# Antibody Fv variants against a Drosophila DUF4806 protein

The target is a DUF4806 domain-containing protein from Drosophila.

Target sequence: MVALRSEIGSIKAKVCGEIRKPKVVLPCPPLTTIEELDHFEHSLQEESFFKNVIAELMMSGEKAFDKWIRSSWRSIVSDEVARQCSWRGTEEKKCIRGLRVTLAIRTGFKERFSLEDADFDRITQKFFQYAQDRV

Starting Fv, with residues labelled HC (heavy chain) or LC (light chain) and numbered sequentially along each: VH: QVQLVQSGAEVKKPGSSVKVSCKASGYTFSNYYIHWVRQAPGQGLEWMGEINPKYNETDYNQRFKGRVTITADESTSTAYMELSSLRSEDTAVYYCARALGKNDDILAIWGQGTLVTVSS VL: DIVMTQTPLSLSVTPGQPASISCRSSQSVELDPGINLLHWYLQKPGQSPQLLIYEASKRFSGVPDRFSGSGSGTDFTLKISRVEAEDVGVYYCMQTLFLPPTFGQGTKLEIK

Predicted complex (target, then binder):
């Protein structure tokens, strides 16, 4: 599988002359503090970075839409960050609903699965609601 | 004691609307979601929607979108469900229920139910 | 919508004997390992539903320990170790991972 994918990438480079590879833009490891999330959020204001994040998220092979959503969030935020967030926010928790990272993941979700915003929003809400139970 | 008390039974004609009330007591009303569930005679349970009373934010079963409106009045600790354009198929017992914890969908406390009969 | 399928739809049990009710979902309702958003309710004759089990296996306050829940993913079971007369009614499973939350069609428990 890995060797085959490398071989395909090499063939494309030869045929197209100039295949633009997505930059590695997802954090490694996933973000560990709210401050890191705020910095990532600020970077997402730049449109090319935003698109590159979406492109990298869409490389996942996960076929179940709910698992795809959760894995996308896990690739960006640690459980420590997630437990400090909630969909609507509180005095103690950062609001996720309006973030550009949320929009990026939703955009990839809708392109891949052709499902409704409400489906994405529901799974995201549950991911953050149960974050404390995961730590 | 945590309690949800609903308004009384109603008889309605097709095409009209009904508004069922759900008065909460024994807890801080704004801290818990209120859900609405209906049950047609001899049938199972169907989730209709929910409201976060703190922010007046709602979510609906798409089957009812456009006909159902859920509201809450914090000053009276009362939630409301209004169903419009009634049809005979809307004849059911309508329940309100409170979440077990803050912001969850685990229906721990239930009202007594309100029978709405739609007949011509 | 996620379809929740209960079996059997009806059962008659001699008092003191065990009972078992199955609930299967059309898709996995496991949010994370060990966290399944599947709940069980009992509706006794003439009453509102009451919560029995939440998150597959957690017993709600005041529910007798003869009730237990198990399972994960798509397959769940509610067990009553010794059925009593007060257990008569209709049992419903409910998933809350996907919008809209959906109930099973119900299992009527009767005393023989």
């Amino acid at each position: 599988m890995v060797a085959l994918r490398s071989e395909i990438g090499s063939i494309k480079a030869k045929v197209c002359g100039e295949i633009r590879k997505p930059k590695v833009v997802l954090p490694c490891p996933p973000l560990t503090t709210i401050e890191e999330l705020d910095h990532f959020e600020h970077s997402l204001q730049e449109e090319s970075f935003f698109k590159n994040v979406i492109a990298e998220l869409m490389m996942s092979g996960e076929k179940a839409f709910d698992k795809w959503i959760r894995s996308s969030w896990r690739s960006i935020v640690s459980d420590e960050v997630a437990r400090q967030c909630s969909w609507r926010g509180t005095e103690e928790k950062k609001c996720i609903r309006g973030l550009r990272v949320t929009l990026a993941i939703r955009t990839g979700f809708k392109e891949r699965f052709s499902l409704e915003d409400a489906d994405f929003d529901r799974i995201t809400q549950k991911f953050f609601q149960y974050a404390q139970d995961r730590v | 004691q945590v309690q949800l008390v609903q308004s009384g039974a109603e008889v309605k004609k097709p095409g009209s609307s009904v508004k069922v009330s759900c008065k909460a007591s024994g807890y801080t009303f704004s801290n818990y979601y209120i859900h609405w569930v209906r049950q047609a005679p001899g049938q199972g349970l169907e989730w209709m929607g929910e409201i976060n009373p703190k922010y007046n934010e709602t979510d609906y079963n798409q089957r009812f979108k456009g006909r159902v409106t859920i509201t809450a009045d914090e000053s009276t600790s009362t939630a409301y469900m209004e169903l419009s354009s009634l049809r005979s198929e809307d004849t059911a017992v309508y329940y309100c229920a409170r979440a077990l914890g803050k912001n969850d969908d685990i229906l721990a406390i239930w009202g007594q139910g309100t029978l709405v009969t739609v007949s011509s | 919508d996620i379809v929740m399928t209960q079996t059997p739809l009806s059962l008659s049990v001699t008092p003191g004997q065990p009972a078992s009710i199955s609930c299967r979902s059309s898709q996995s309702v496991e949010l994370d390992p060990g966290i399944n958003l599947l709940h069980w309710y009992l509706q006794k004759p003439g009453q509102s539903p009451q919560l029995l089990i939440y998150e597959a296996s957690k017993r709600f306050s005041g529910v007798p320990d003869r009730f237990s829940g198990s399972g994960s993913g798509t397959d769940f079971t509610l067990k009553i170790s010794r059925v009593e007369a007060e257990d008569v009614g209709v049992y419903y499973c409910m998933q809350t991972l996907f919008l809209p939350p959906t109930f099973g069609q119900g299992t009527k428990l009767e005393i023989k």

All structures and outcomes here are computed predictions, and none has been tested experimentally.

## 1. HC Y55K + LC L31Y

This variant is predicted to bind far more weakly than the starting design, which remains the incumbent. Originally, HC Tyr55 rests against target Arg88, while LC Leu31 lies against target Arg70, Lys126 and Tyr130 and hydrogen-bonds to Arg70 through its backbone. The variant cannot be placed reliably. Lysine may be repelled by Arg88, or the new tyrosine may fit poorly, but the effects cannot be separated.

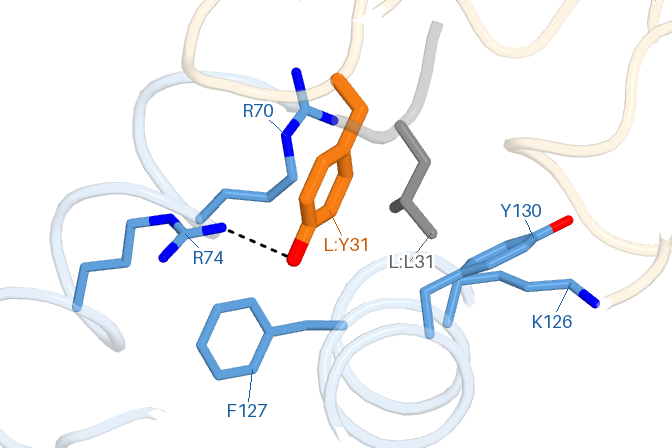
LC L31Y is shown with the old side chain gray, the new one orange and target residues, including Arg70, Lys126 and Tyr130, blue. In every panel, a dashed line is a polar contact in that particular model; the description keeps to bonds found in a majority of the models.

## 2. LC L31F + LC D32T

The pair is predicted to impair binding severely and is dropped. In the incumbent, LC Asp32 forms salt bridges with target Arg74 and Arg134, next to the patch covered by LC Leu31. Threonine cannot supply that negative charge, a plausible cause of the loss, although there is no dependable pose and the larger phenylalanine could also contribute.

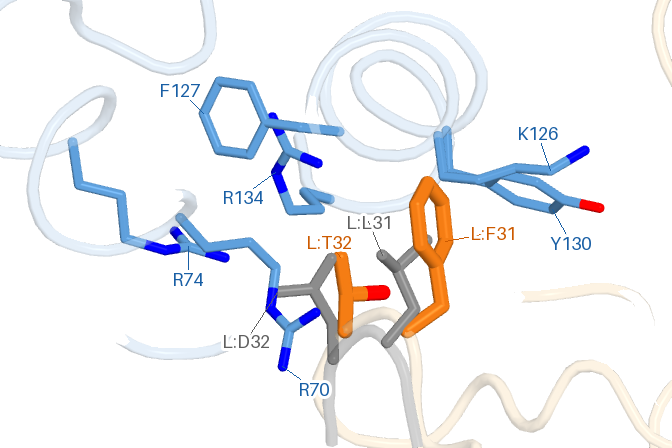
LC L31F + LC D32T is overlaid on the incumbent's pose near target Arg70, Arg74 and Arg134.

## 3. LC I35A + LC L37K

By the model, this variant is much less likely to bind, so the incumbent stays. LC Ile35 and LC Leu37 both lean on target Tyr130, and the leucine also meets Lys126. No clear binding mode emerges after substitution. Alanine probably removes nonpolar cover from the ring, while lysine would bring positive charge close to Lys126.

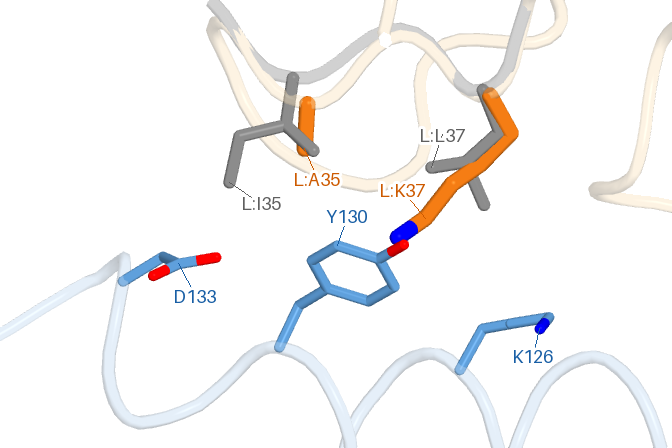
LC I35A + LC L37K is overlaid on the incumbent's pose beside target Lys126, Tyr130 and Asp133.

## 4. HC Y55L + LC E30D + LC L97P + LC P101I

Predicted binding is far weaker, and none of these substitutions is kept. In the incumbent, LC Leu97 contacts target Ile123 and Lys126, and its backbone hydrogen-bonds to Arg122. Proline could distort that backbone, while HC Y55L removes the ring beside Arg88. LC Glu30 and LC Pro101 only graze the target. Without a reliable pose for the variant, the cause remains open.

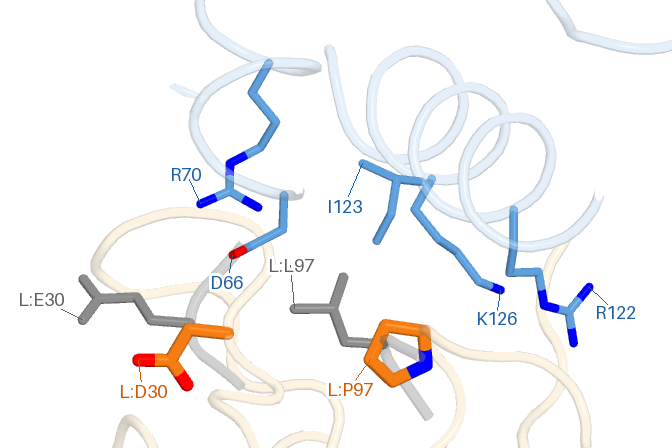
LC L97P + LC E30D is shown with target Arg70, Arg122, Ile123 and Lys126.

## 5. HC D104S + LC L31F

These substitutions are predicted to improve binding, and the variant becomes the incumbent. LC Phe31 keeps the leucine's contacts and also reaches target Phe127, suggesting that a ring fills this site better. HC Ser104, like the aspartate, only brushes Gln129. The LC Thr96 backbone gains a hydrogen bond to Lys126, although some light-chain packing and the bridge from HC Glu57 to Arg97 disappear.

Neither substitution is isolated, but phenylalanine is evidently acceptable here, which points to LC D32T as the likelier problem in variant 2.

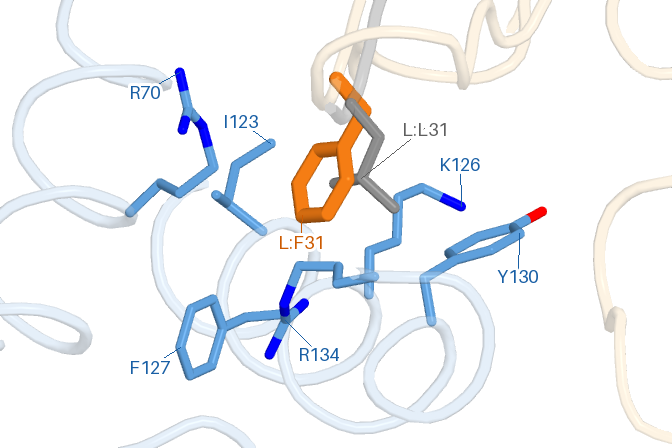
LC L31F is shown among target Arg70, Lys126, Phe127 and Tyr130.

## 6. HC N52F + HC N103D

The variant is predicted to bind more weakly than the incumbent and is set aside. HC Phe52 lies against target Arg88, where asparagine had no lasting contact, and HC Asp103 sits more closely on Gln129. HC Tyr33 gains a hydrogen bond to Arg88, and HC Glu57 regains its bridge to Arg97. These added contacts do not explain the decline.

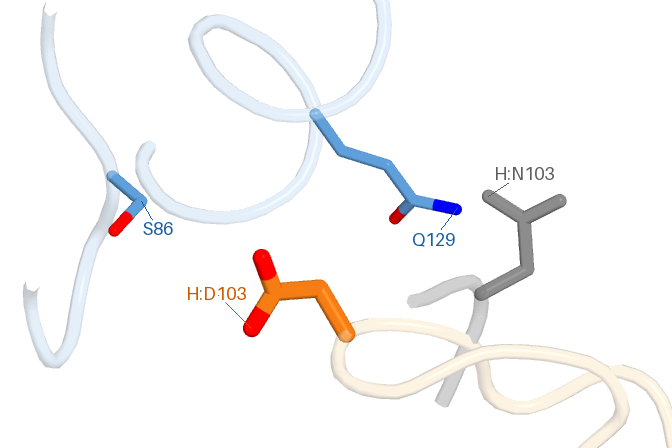
HC N103D is shown near target Ser86 and Gln129, with the incumbent overlaid on the new pose.

## 7. HC S104Q + LC I35A + LC E55V + LC L99Q

This set is predicted to impair binding greatly and is discarded. In the incumbent, LC Ile35 contacts target Tyr130 and Asp133, and LC Glu55 hydrogen-bonds to Tyr130, whereas HC Ser104 and LC Leu99 make only marginal contact. The variant has no trustworthy pose. As in variant 3, which shares LC I35A, stripping partners from Tyr130 is a reasonable suspect.

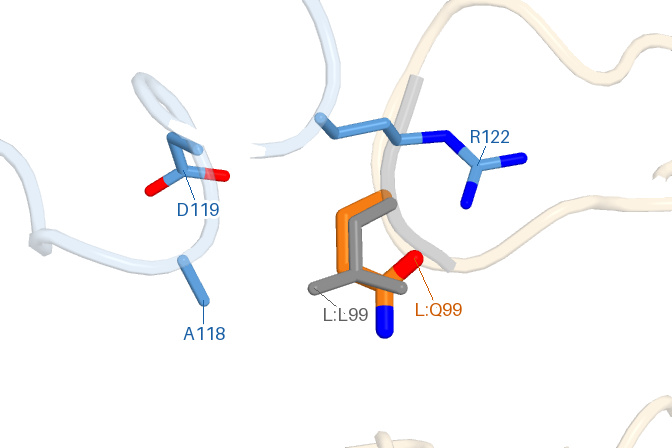
LC L99Q is overlaid on the incumbent's pose beside target Ala118, Asp119 and Arg122.

## 8. HC N52F + HC Y55D + HC N56G + HC N103D

This variant is predicted to bind more tightly and takes over as the incumbent. HC Asp55 replaces the tyrosine's packing with salt bridges to target Arg88 and Arg97, while HC Phe52 now lies against Arg88. HC Asp103 pairs with Lys126 and hydrogen-bonds to Tyr130, and HC Tyr33 bonds to Arg88 and Gln125.

Only HC Y55D + HC N56G separates this from variant 6, so that pair makes the difference. Aspartate plausibly suits the neighbouring arginines. HC Gly56 has no stable target contact but may help the loop adjust.

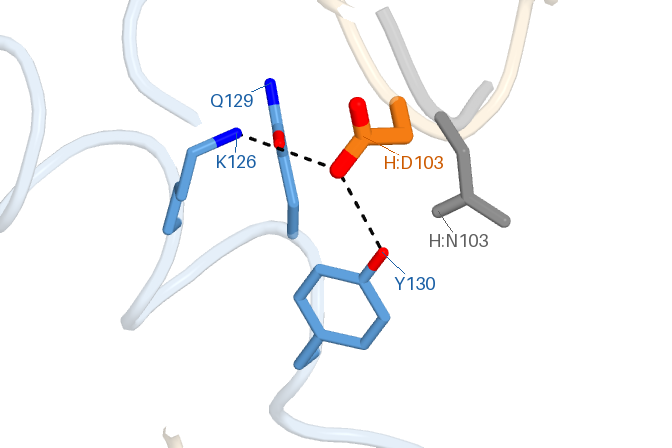
HC N103D is shown with target Lys126, Gln129 and Tyr130.

## 9. HC K102N + HC D103Y + HC S104H + LC L97E

Binding is much less likely by the model, and the incumbent stands. The salt bridges from HC Lys102 to target Asp133 and from HC Asp103 to Lys126 are gone. In a shifted pose, HC Tyr103 hydrogen-bonds to Asp133, HC His104 engages Gln125 and Gln129, and LC Glu97 pairs with Lys126. However, HC Asp105 loses its bridges to Arg122 and Lys126, so the new contacts appear to come at the expense of more valuable charge pairs.

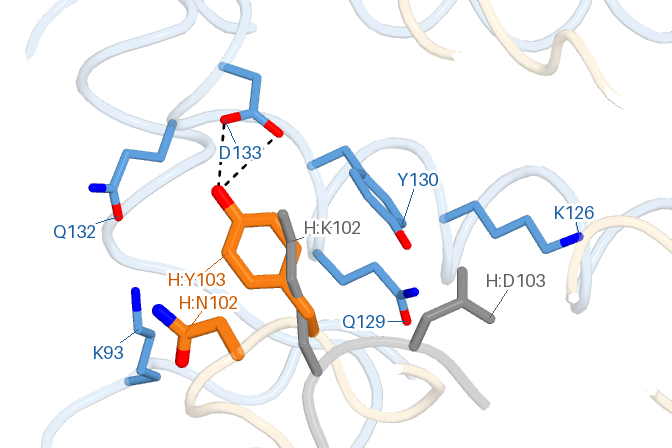
HC D103Y + HC K102N is shown near target Lys126, Gln129, Tyr130 and Asp133.

## 10. HC Y33I + HC F52Y + HC D105E + LC P101A

The combination is predicted to bind far more weakly and is not retained. HC Ile33 cannot make the tyrosine's hydrogen bonds to target Arg88 and Gln125, and LC Ala101 loses the proline's contact with Arg122. HC Tyr52 still meets Arg88, and HC Glu105 still bridges Arg122 and Lys126. The lost contacts are therefore the more visible explanation, despite gains elsewhere.

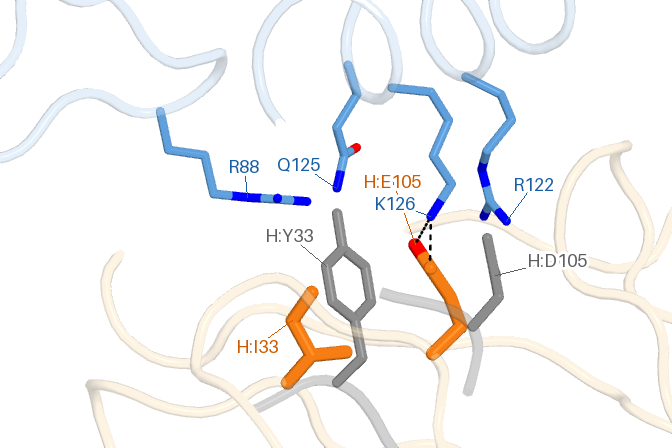
HC D105E + HC Y33I is shown with target Arg88, Arg122, Gln125 and Lys126.

## 11. HC K102F + HC D103G

These substitutions are predicted to impair binding sharply, leaving the incumbent in place. They remove the charges that pair with target Asp133 and Lys126, from side chains that also contact Tyr130. The model finds no convincing complex. Lost charge pairing may be responsible, and glycine may also loosen the loop.

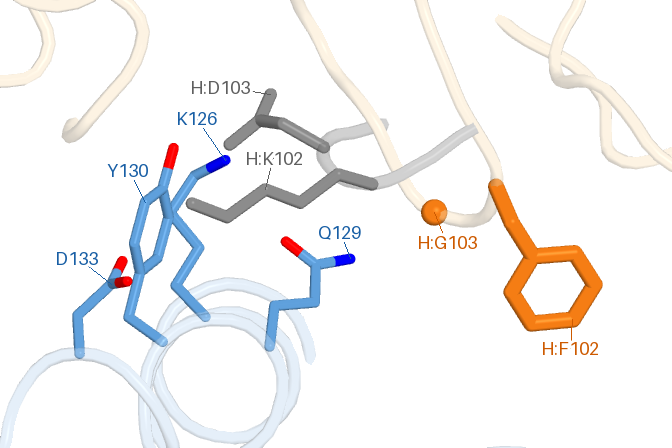
HC K102F + HC D103G is overlaid on the incumbent's pose near target Lys126, Tyr130 and Asp133.

## 12. HC F52N + HC D55Y + HC D103N + LC F31L

Restoring these starting residues makes binding far less likely in the model, so the incumbent is kept. HC Asn52 scarcely reaches target Arg88, and HC Tyr55 offers packing in place of salt bridges. HC Asn103 gives up Lys126 and Tyr130, and LC Leu31 no longer reaches Phe127. This supports the earlier substitutions as a group without ranking them.

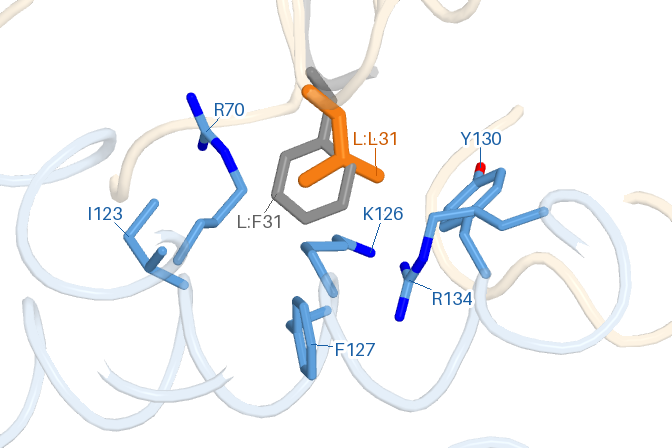
LC F31L is shown among target Arg70, Lys126, Phe127 and Tyr130.

## 13. LC F98S + LC L99P

Much weaker binding is predicted, and the pair is dropped. LC Phe98 rests on target Phe65 and Asp66, whereas serine only skims Phe65. LC Pro99 contacts Asp119 and Arg122 instead of Ala118, and the backbones of LC Thr96 and LC Leu97 lose their hydrogen bonds to Arg122. Losing the ring and disturbing the loop probably outweigh the hydrogen bonds gained by the heavy chain.

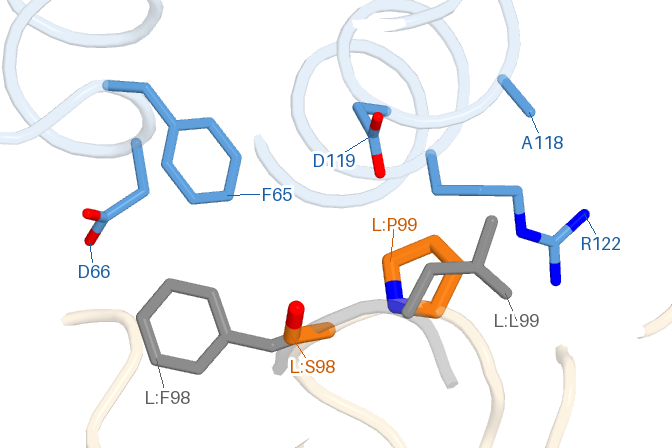
LC F98S + LC L99P is shown with target Phe65, Asp66, Ala118, Asp119 and Arg122.

## 14. HC D55E + HC I106L

This variant is predicted to bind far more weakly, and the incumbent remains. HC Glu55 preserves the bridges to target Arg88 and Arg97, while HC Leu106 loses only a faint contact with Tyr130. Elsewhere, HC Tyr33 releases Gln125, LC Ile35 leaves Asp133 and LC Pro101 leaves Arg122. Small shape changes may spread across the interface, but the local contacts do not account for so large a loss.

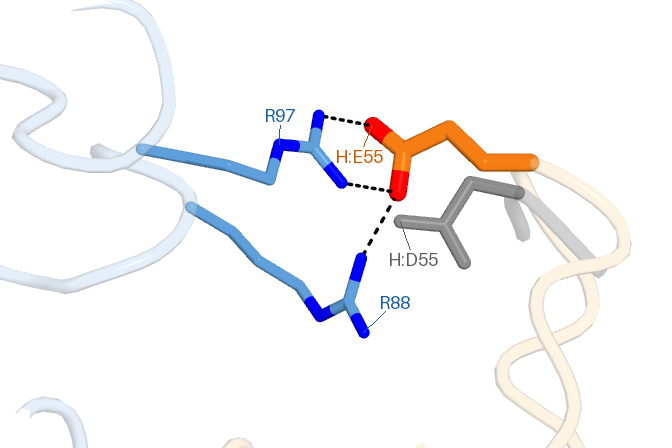
HC D55E is shown beside target Arg88 and Arg97.

## 15. HC L107A + LC F31H

The pair is predicted to improve binding and is carried forward in the new incumbent. LC His31 retains the ring's packing against target Arg70, Lys126, Phe127 and Tyr130, and adds side-chain hydrogen bonds to Arg70 and the Lys126 backbone. A polar ring seems well suited to this partly aromatic, partly polar site. HC position 107 has no persistent target contact before or after, though an indirect contribution is possible. The HC Asp103 backbone also gains a bond to Gln129.

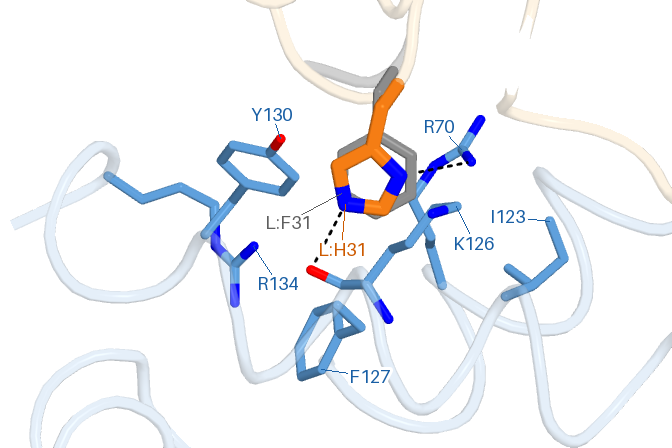
LC F31H is shown among target Arg70, Lys126, Phe127 and Tyr130.

## 16. HC E57Q + HC I106N

By the model, the variant is less likely to bind, and it is not adopted. HC Glu57 bridges target Arg88 and Arg97 but also lies near the like-charged Asp121. Glutamine removes that repulsion while keeping only a hydrogen bond to Arg88, which suggests that the bridges are worth their cost. HC Asn106 loses the slight contact with Tyr130 and may also contribute.

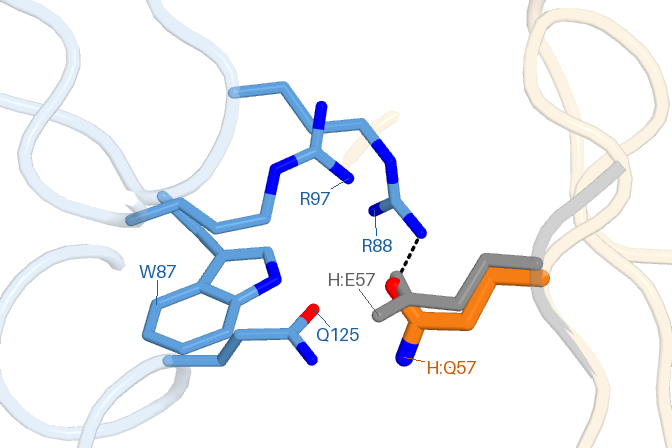
HC E57Q is shown with target Trp87, Arg88, Arg97 and Gln125.

## 17. HC E50T + HC D55Y

These substitutions are predicted to impair binding heavily, so the incumbent is unchanged. HC Thr50 loses the glutamate's salt bridge to target Arg122. HC Tyr55 lies against Arg88 and Arg97 but cannot balance their charge. Both changes remove an acid facing arginine, consistent with a need for charge pairing here.

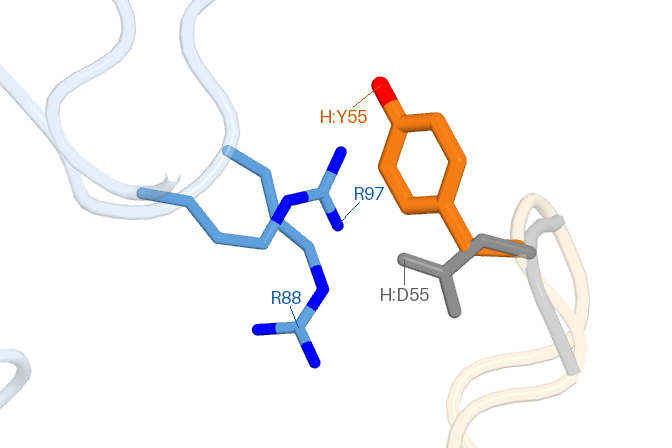
HC D55Y is shown beside target Arg88 and Arg97.

## Final design

Variant 15 is the best overall and is predicted to bind far more tightly than the start, with a confidently modelled interface. It carries HC N52F + HC Y55D + HC N56G + HC N103D + HC D104S + HC L107A + LC L31H.

Final sequence: VH: QVQLVQSGAEVKKPGSSVKVSCKASGYTFSNYYIHWVRQAPGQGLEWMGEIFPKDGETDYNQRFKGRVTITADESTSTAYMELSSLRSEDTAVYYCARALGKDSDIAAIWGQGTLVTVSS VL: DIVMTQTPLSLSVTPGQPASISCRSSQSVEHDPGINLLHWYLQKPGQSPQLLIYEASKRFSGVPDRFSGSGSGTDFTLKISRVEAEDVGVYYCMQTLFLPPTFGQGTKLEIK

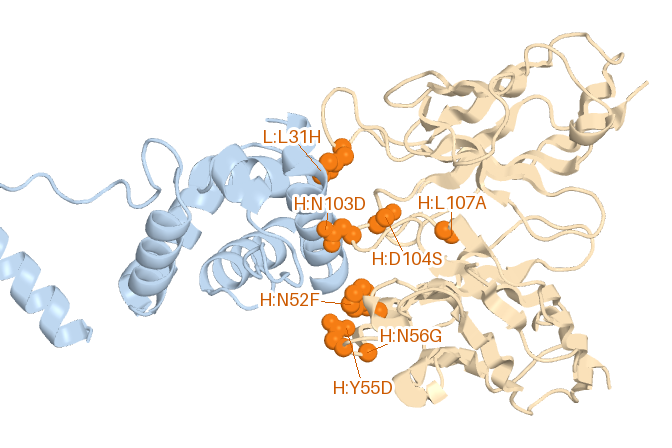
The final complex is shown with the target pale blue, the binder pale orange and side chains that differ from the start as orange spheres.

## What this target wants from a binder

The predictions favor acids facing the target's basic residues: HC Asp55 and HC Glu57 at Arg88 and Arg97, HC Glu50 at Arg122, HC Asp105 at Arg122 and Lys126, and LC Asp32 at Arg74 and Arg134. The case for HC Asp103 is less clear, since its contacts vary and its firm contact in the final design is through the backbone.

They also favor well-placed rings. LC position 31 does best with histidine, which both packs and hydrogen-bonds. HC Tyr33 and HC Phe52 engage target Arg88, and LC Phe98 covers Phe65. Around target Tyr130, the preferred arrangement is nonpolar LC Ile35 and LC Leu37, with LC Glu55 as a hydrogen-bond partner.

Because every variant combines substitutions, individual preferences remain inferences. On that basis, the predictions argue against neutralizing the interface acids, placing lysine near the target's basic residues, shrinking the side chains on Tyr130 or Phe65, and introducing proline at LC positions 97 or 99, in the loop whose backbone holds target Arg122.